Sequence variants of a minibinder against a ferredoxin

Ferredoxin target: MAFQRVGLSTRLFDRRPAVVTWVQGRPVLVARVEGQLYAIEAVCAHMGCVLLTETDGYRAVCPAHGAAYDLRTGALLQPAAVHPERSCGESNLSLPLPTYPARDVDGFLEVDLGG

Starting binder, 88 residues: NLSANEPYLAYHTLYQLGELMDSKDPEIRAVAIFSFIQNSASLLKNYGKLSPEVKKAYADKLKEVLKVISPDSEDYKIAKELIKIAEQ

A model of the two together, with the target as the first chain:
Amino acid sequence: MAFQRVGLSTRLFDRRPAVVTWVQGRPVLVARVEGQLYAIEAVCAHMGCVLLTETDGYRAVCPAHGAAYDLRTGALLQPAAVHPERSCGESNLSLPLPTYPARDVDGFLEVDLGG
Amino acid sequence: NLSANEPYLAYHTLYQLGELMDSKDPEIRAVAIFSFIQNSASLLKNYGKLSPEVKKAYADKLKEVLKVISPDSEDYKIAKELIKIAEQ
């Protein structure tokens, strides 16, 4: 387990609650909520049809499809708003998405991808 | 499959940081430029999965950034290297 500097200034969160950033070529949604940093996989791995690009409090949200996951745990909070036959497979919607420890070190984002 | 969503997410990141690089607050502009260069390094150095269209968009933006940062800076050196990577 090792934190790595992502190269993103945490001052950006003074203007935006969340930013999608690329950590070792993987898209990660990073958010600041109540002064704490959270990082979650930005793509639903099942079908790649959920793109978590926004937040609402502790909810990581796909604005195009309405799916939402808990930033703290990766748990599904709200399934996509499309018809059931067009969703990313309901059996996979409850699987927690990977979350990653994130922290602010001297004004810079660090994330632990677990590898 | 990340390759199917790669252009969308890469463009989303470029767009987010691009708006911040246009901030009227010079400190926000500076940190956004730094963050864009570092994020571009992370993305482009894993370019095995990047489409030519995404690479071009990042190269073009990096060239714009070169016009507004000091040629003596480490960020300038990094941005030039990244442009070469993106254009390979």

The starting binder meets the target mainly through two helices. Helix 1 and the loop before it lie against target Val19, Val20, Trp22, Pro27, Val43 and Leu51. Helix 2 runs from a short target helix bearing Arg11 and Arg15, past the Gly7–Ser9 loop, to Trp22 and Gln24. All structures are computed, and the effect of each mutation is deduced from the predicted interface, not measured.

Variant 1. Val31Ala probably improves binding, according to the prediction. In helix 2, Val31 packs against target Ser9, whereas alanine only grazes target Ser9, Arg11 and Leu12. Farther along the helix, binder Ser42 gains a hydrogen bond to the backbone of target Gly25. The smaller side chain may let the helix settle more comfortably against the target. This variant becomes the current lead.

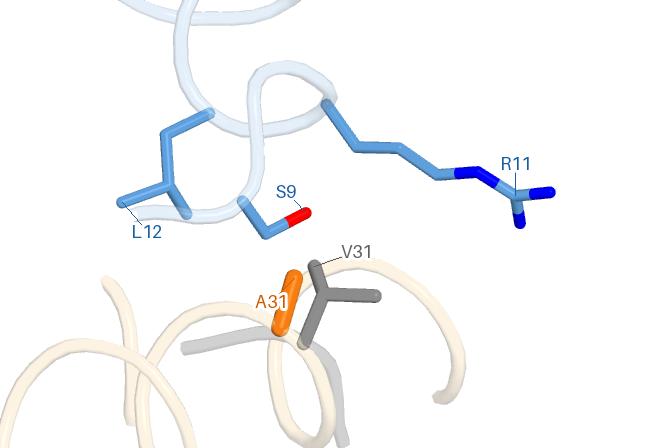
Val31Ala beside target Ser9, Arg11 and Leu12, with the old side chain in gray, the new one in orange and target residues in blue. Throughout, dashed lines are the polar contacts of just the one model drawn; some don't hold up in repeat predictions, and the text doesn't count them.

Variant 2. Gln38Glu is predicted to be neutral for binding. Glutamine and glutamate are similar in size, and both rest on target Gly7 from helix 2. The added negative charge finds no partner in this model, and the lead keeps Gln38.

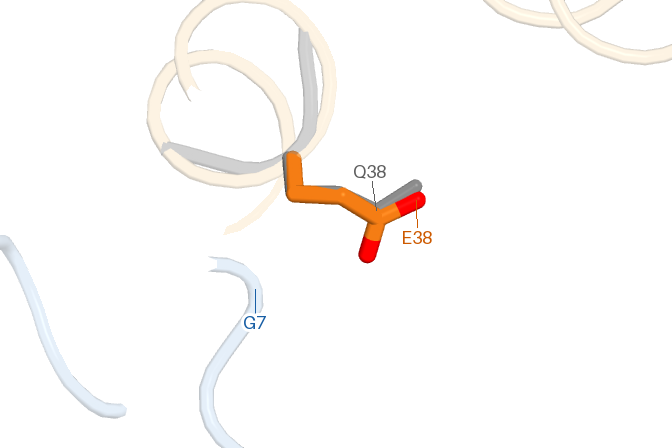
Gln38Glu next to target Gly7.

Variant 3. In the Glu27Arg variant, the modelled association with the target is far weaker than in the current lead. Glu27, in helix 2, forms a salt bridge with target Arg11, and the variant cannot be placed reliably on the target. Reversing the charge presumably removes that attraction and sets two positive groups side by side. The lead is unchanged.

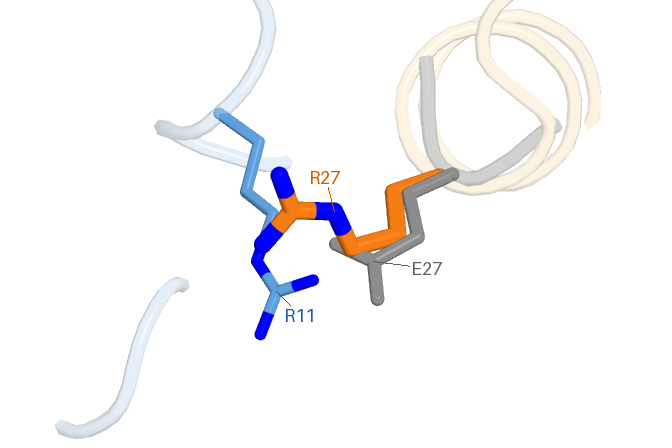
Glu27Arg, overlaid on the earlier design's pose, with target Arg11.

Variant 4. The Ser42Ala variant, modelled in complex with the target, seems no different as a binder. Ser42 in helix 2 hydrogen-bonds to the backbone of target Trp22, Gln24 and Gly25, and alanine keeps only the packing on Trp22. Binder Tyr47 gains contact with target Gly25, while binder Leu9 and Asn46 lose contact with target Ala42 and Gln24, respectively. The serine's hydrogen bonds appear dispensable, perhaps because water can satisfy the same groups. The lead retains Ser42.

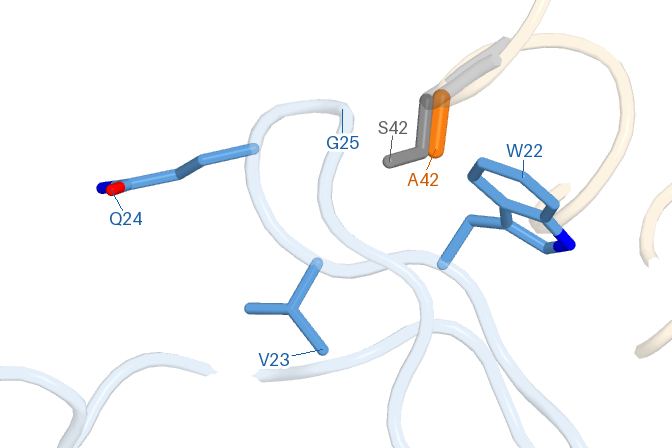
Ser42Ala alongside target Trp22, Val23, Gln24 and Gly25.

Variant 5. Glu27Met probably impairs binding severely, as modelled. Methionine is long and flexible but cannot form the salt bridge with target Arg11, and no dependable complex emerges. Because an uncharged residue also fares poorly, loss of the acidic group seems sufficient to explain the result without any repulsion. Glu27 stays.

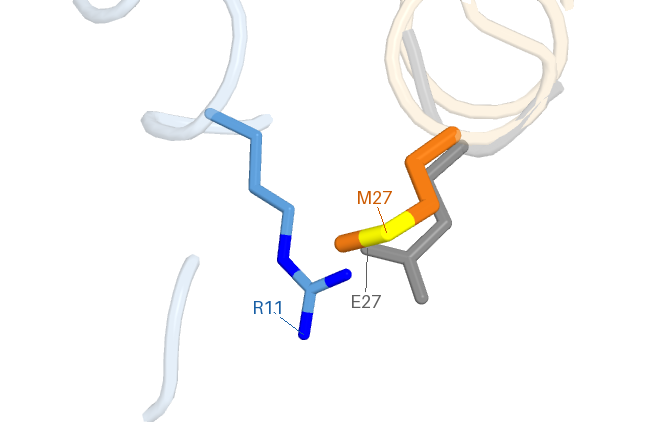
Glu27Met, superimposed on the earlier design's pose, with target Arg11.

Variant 6. His12Phe with Glu27Ala is predicted to be strongly unfavorable for binding. In the lead, His12 of helix 1 lies on target Val20 and Thr53, and Glu27 pairs with target Arg11. The variant has no well-defined bound position. Losing the salt bridge could account for this alone, so the effect of phenylalanine remains unknown. Neither mutation is kept.

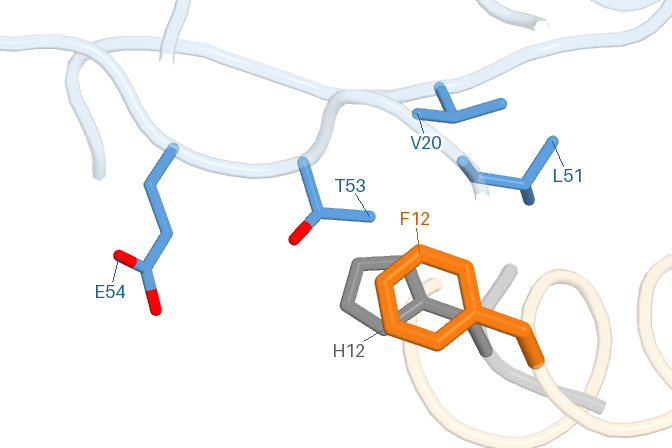
His12Phe among target Val20, Leu51, Thr53 and Glu54.

Variant 7. In the Asn39Thr variant, the computed interaction with the target is stronger than in the current lead. Asn39 in helix 2 hydrogen-bonds to target Thr21 and the Trp22 backbone, while threonine makes only glancing contact with target Gly7, Thr21 and Trp22. Binder Leu9 also loses contact with target Ala42. These losses do not explain the gain, although a more compact side chain may fit better against the target strand. This variant is the new lead.

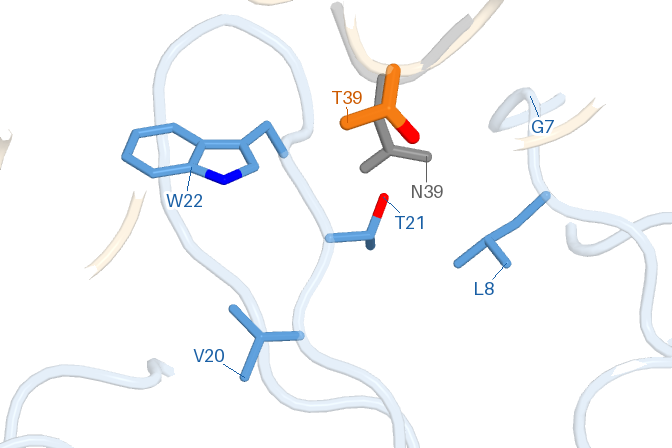
Asn39Thr near target Gly7, Thr21 and Trp22.

Variant 8. The variant with Thr13Val and Ile33Arg, modelled on the target, is seemingly a stronger binder. Thr13 in helix 1 packs on and hydrogen-bonds to target Trp22. Valine has nearly the same shape, with a methyl replacing the hydroxyl, and packs on both target Val20 and Trp22. Binder Thr39 and Ser42 gain packing on target Thr21 and Trp22, respectively. Position 33 in helix 2 has no consistent target contact before or after. A better hydrophobic match at position 13 is plausible, but the mutations are not tested separately. Both are carried forward.

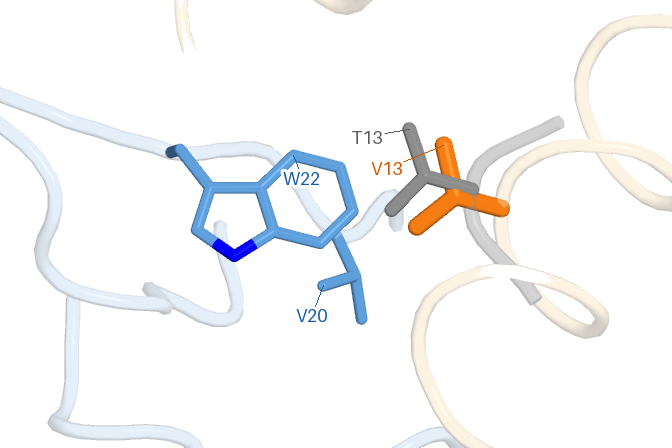
Thr13Val against target Val20 and Trp22.

Variant 9. Leu9Ile with Phe34Leu is expected to impair binding. In helix 1, Leu9 touches target Val20, Trp22 and Pro27, and isoleucine exchanges Val20 for Leu51, which binder His12 now also reaches. In helix 2, Phe34 spans target Gly7 and Phe108, but leucine touches only Phe108. The altered branching at position 9, the smaller surface at position 34, or both may be responsible. The lead stands.

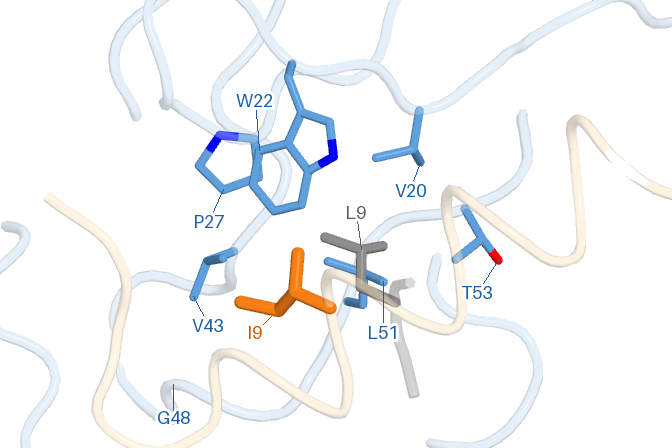
Leu9Ile with target residues including Val20, Trp22, Pro27 and Leu51.

Variant 10. The combination of Ala4Pro, Phe34Arg and Gln38Glu is predicted to be favorable for binding. Ala4, in the N-terminal loop, has no lasting target contact, whereas proline packs on target Trp22 and Gly25 and may stiffen the loop. Arg34 gives up target Gly7 but stays on Phe108. Glu38 keeps its contact with target Gly7 and now forms a salt bridge with target Arg5.

Elsewhere, binder His12, Gln16 and Leu17 gain contacts with target Leu51, Val20 and Leu8, respectively. Binder Thr39 loses packing and a hydrogen bond with target Thr21, and Ser42 no longer packs on target Trp22. Gln38Glu alone is neutral in variant 2, so any benefit from it would depend on the surrounding sequence. No single mutation can be credited, and all three enter the lead.

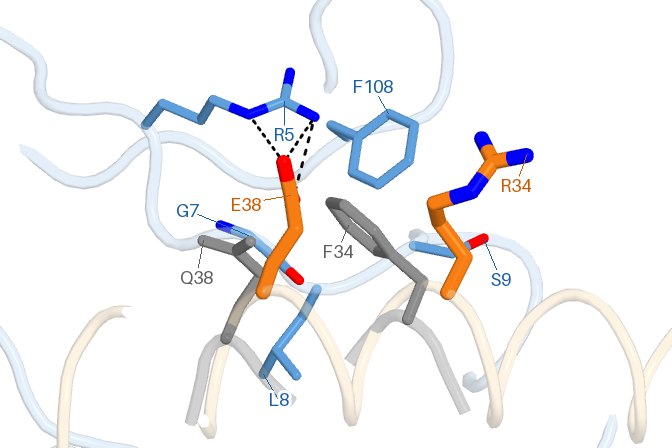
Phe34Arg and Gln38Glu with target residues including Arg5, Gly7 and Phe108.

Variant 11. With Leu9Met and Gln16Asn, the modelled association is weaker than in the current lead. Leu9 packs on target Trp22, Pro27 and Leu51, but methionine leaves the first two for Val43 and Cys49. Also in helix 1, the shorter Asn16 keeps the packing and backbone hydrogen bond with target Val20, loses Val19 and adds hydrogen bonds to target Arg16. Binder Val13 gains contact with target Thr21, and binder Tyr58 hydrogen-bonds to target Trp22. However, binder Leu2 and Tyr8 lose target Leu51, and Pro4 loses target Gly25. The new polar contacts may not repay the disrupted hydrophobic packing. Neither mutation is adopted.

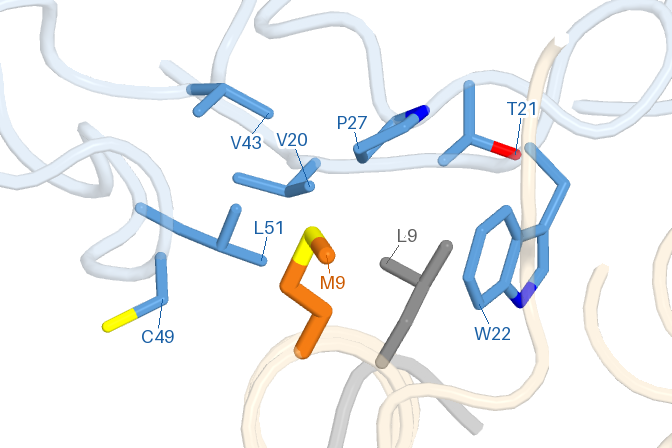
Leu9Met amid target residues including Trp22, Pro27, Val43, Cys49 and Leu51.

Variant 12. The variant with Leu2Met, Pro4Glu and His12Asn appears, in the modelled complex, to be a much weaker binder. In the lead's N-terminal loop, Leu2 covers target Val43, Cys49 and Leu51, and Pro4 covers target Trp22 and Gly25. Neither replacement maintains contact. Asn12 retains target Leu51 but loses Val20 and Thr53. The three changes together uncover much of a largely nonpolar surface, which likely explains the decline. The lead is retained.

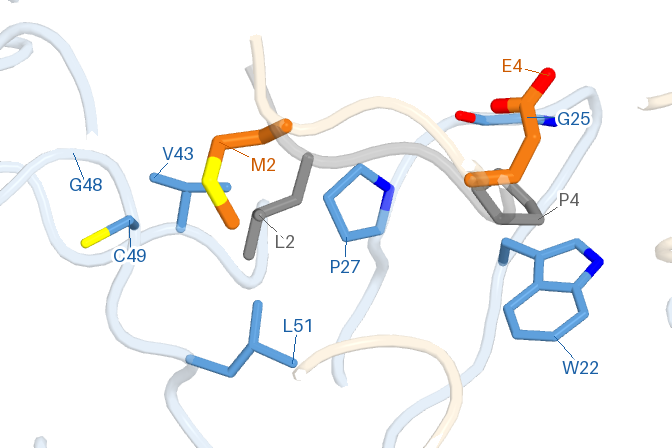
Leu2Met and Pro4Glu with target residues including Trp22, Gly25, Val43, Cys49 and Leu51.

Variant 13. His12Trp probably makes no difference to predicted binding. Tryptophan lies on the same target residues as histidine: Val20, Leu51 and Thr53. The position evidently has room for a larger ring, but the extra surface reaches no new partner. His12 remains in the lead.

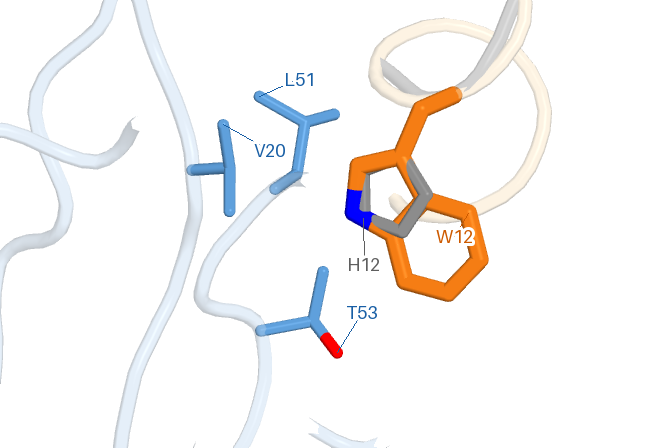
His12Trp over target Val20, Leu51 and Thr53.

Variant 14. The combination of Pro4Ile, Leu9Ile and Ala31Gln is computed to be highly unfavorable for binding. In the lead, Pro4 and Leu9 both touch target Trp22, and Ala31 lies against target Arg11. The variant's placement is too uncertain to assign contacts. Glutamine may crowd a spot that suits alanine, and the isoleucines may disturb the packing around Trp22, but these effects cannot be separated. None is carried forward.

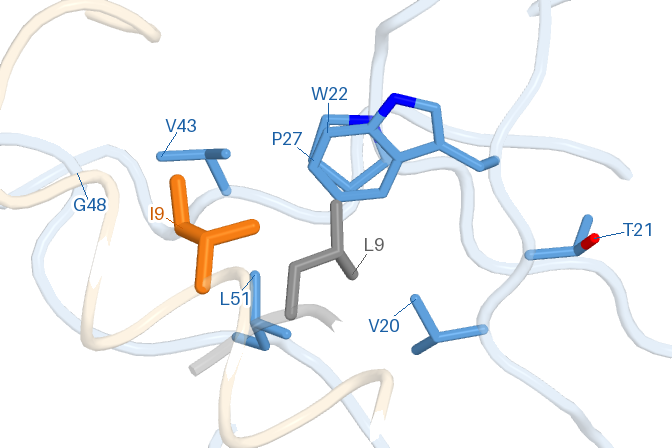
Leu9Ile with target residues including Val20, Trp22, Pro27 and Leu51.

Variant 15. In the Ser35Asn variant, predicted binding is far weaker than in the current lead. Ser35 in helix 2 packs on target Leu8 and hydrogen-bonds to the backbone of target Ser9. With asparagine, the model finds no convincing bound arrangement. Asparagine can also form hydrogen bonds, so its greater size or different geometry is the likely obstacle so close to the target backbone. Ser35 is kept.

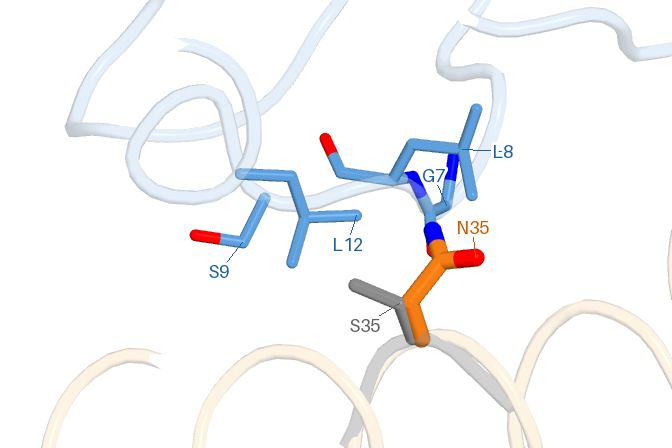
Ser35Asn, placed on the earlier design's pose, with target Gly7, Leu8, Ser9 and Leu12.

Variant 16. The variant with Ala10Glu, Glu27Tyr and Tyr47His is, when modelled, seemingly a far weaker binder. In the lead, Ala10 of helix 1 brushes target Trp22, and Glu27 pairs with target Arg11. Tyr47, in the loop after helix 2, packs on target Gly25 and hydrogen-bonds to its backbone. No reliable complex results, as with every other replacement of Glu27, although the accompanying mutations may contribute. The lead does not change.

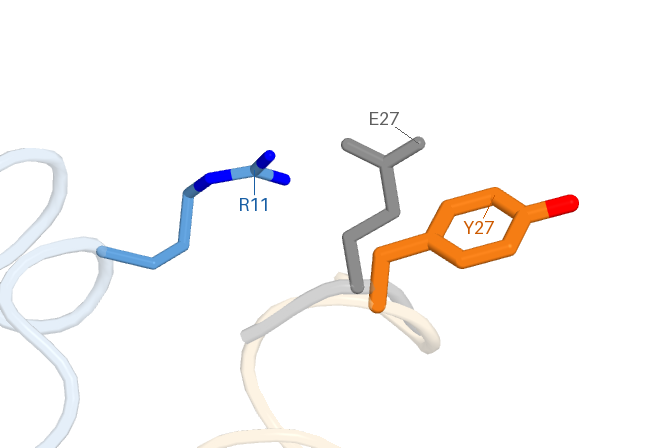
Glu27Tyr, overlaid on the earlier design's pose, with target Arg11.

The best design overall is variant 10, which carries Ala4Pro, Thr13Val, Val31Ala, Ile33Arg, Phe34Arg, Gln38Glu and Asn39Thr. It is predicted to bind far better than the starting design, and its interface is modelled with confidence.

Final binder: NLSPNEPYLAYHVLYQLGELMDSKDPEIRAAARRSFIETSASLLKNYGKLSPEVKKAYADKLKEVLKVISPDSEDYKIAKELIKIAEQ

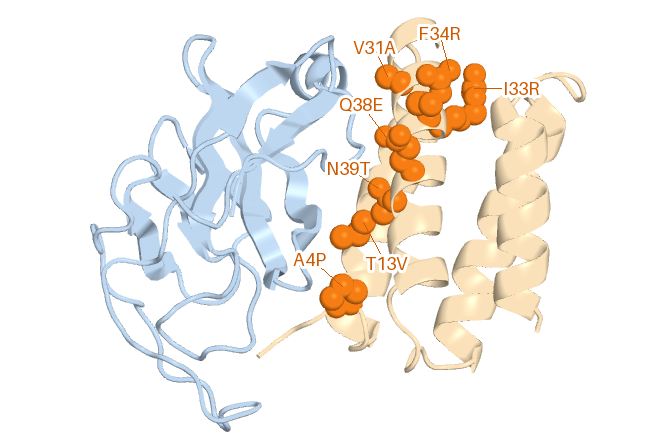
The final complex, with the target in pale blue, the binder in pale orange and side chains that differ from the start as orange spheres.

Against this target, the predictions most clearly favor glutamate at binder position 27, opposite target Arg11, and serine at position 35, against the target Ser9 backbone. They also favor compact residues along helix 2, namely alanine at 31 and threonine at 39. The best design adds salt bridges from binder Glu19 and Glu38 to target Arg16 and Arg5, though their separate value is not established.

On the surface formed by target Val20, Trp22, Pro27, Val43 and Leu51, the predictions favor nonpolar cover from binder Leu2, Pro4, Leu9 and Val13, on the evidence of combined mutations. Position 12 accepts histidine or tryptophan, and position 42 accepts serine or alanine. The changes to avoid are removing the acid at 27, enlarging Ser35 and, less certainly, enlarging Ala31, replacing Leu9 or loosening the N-terminal loop's packing on the target.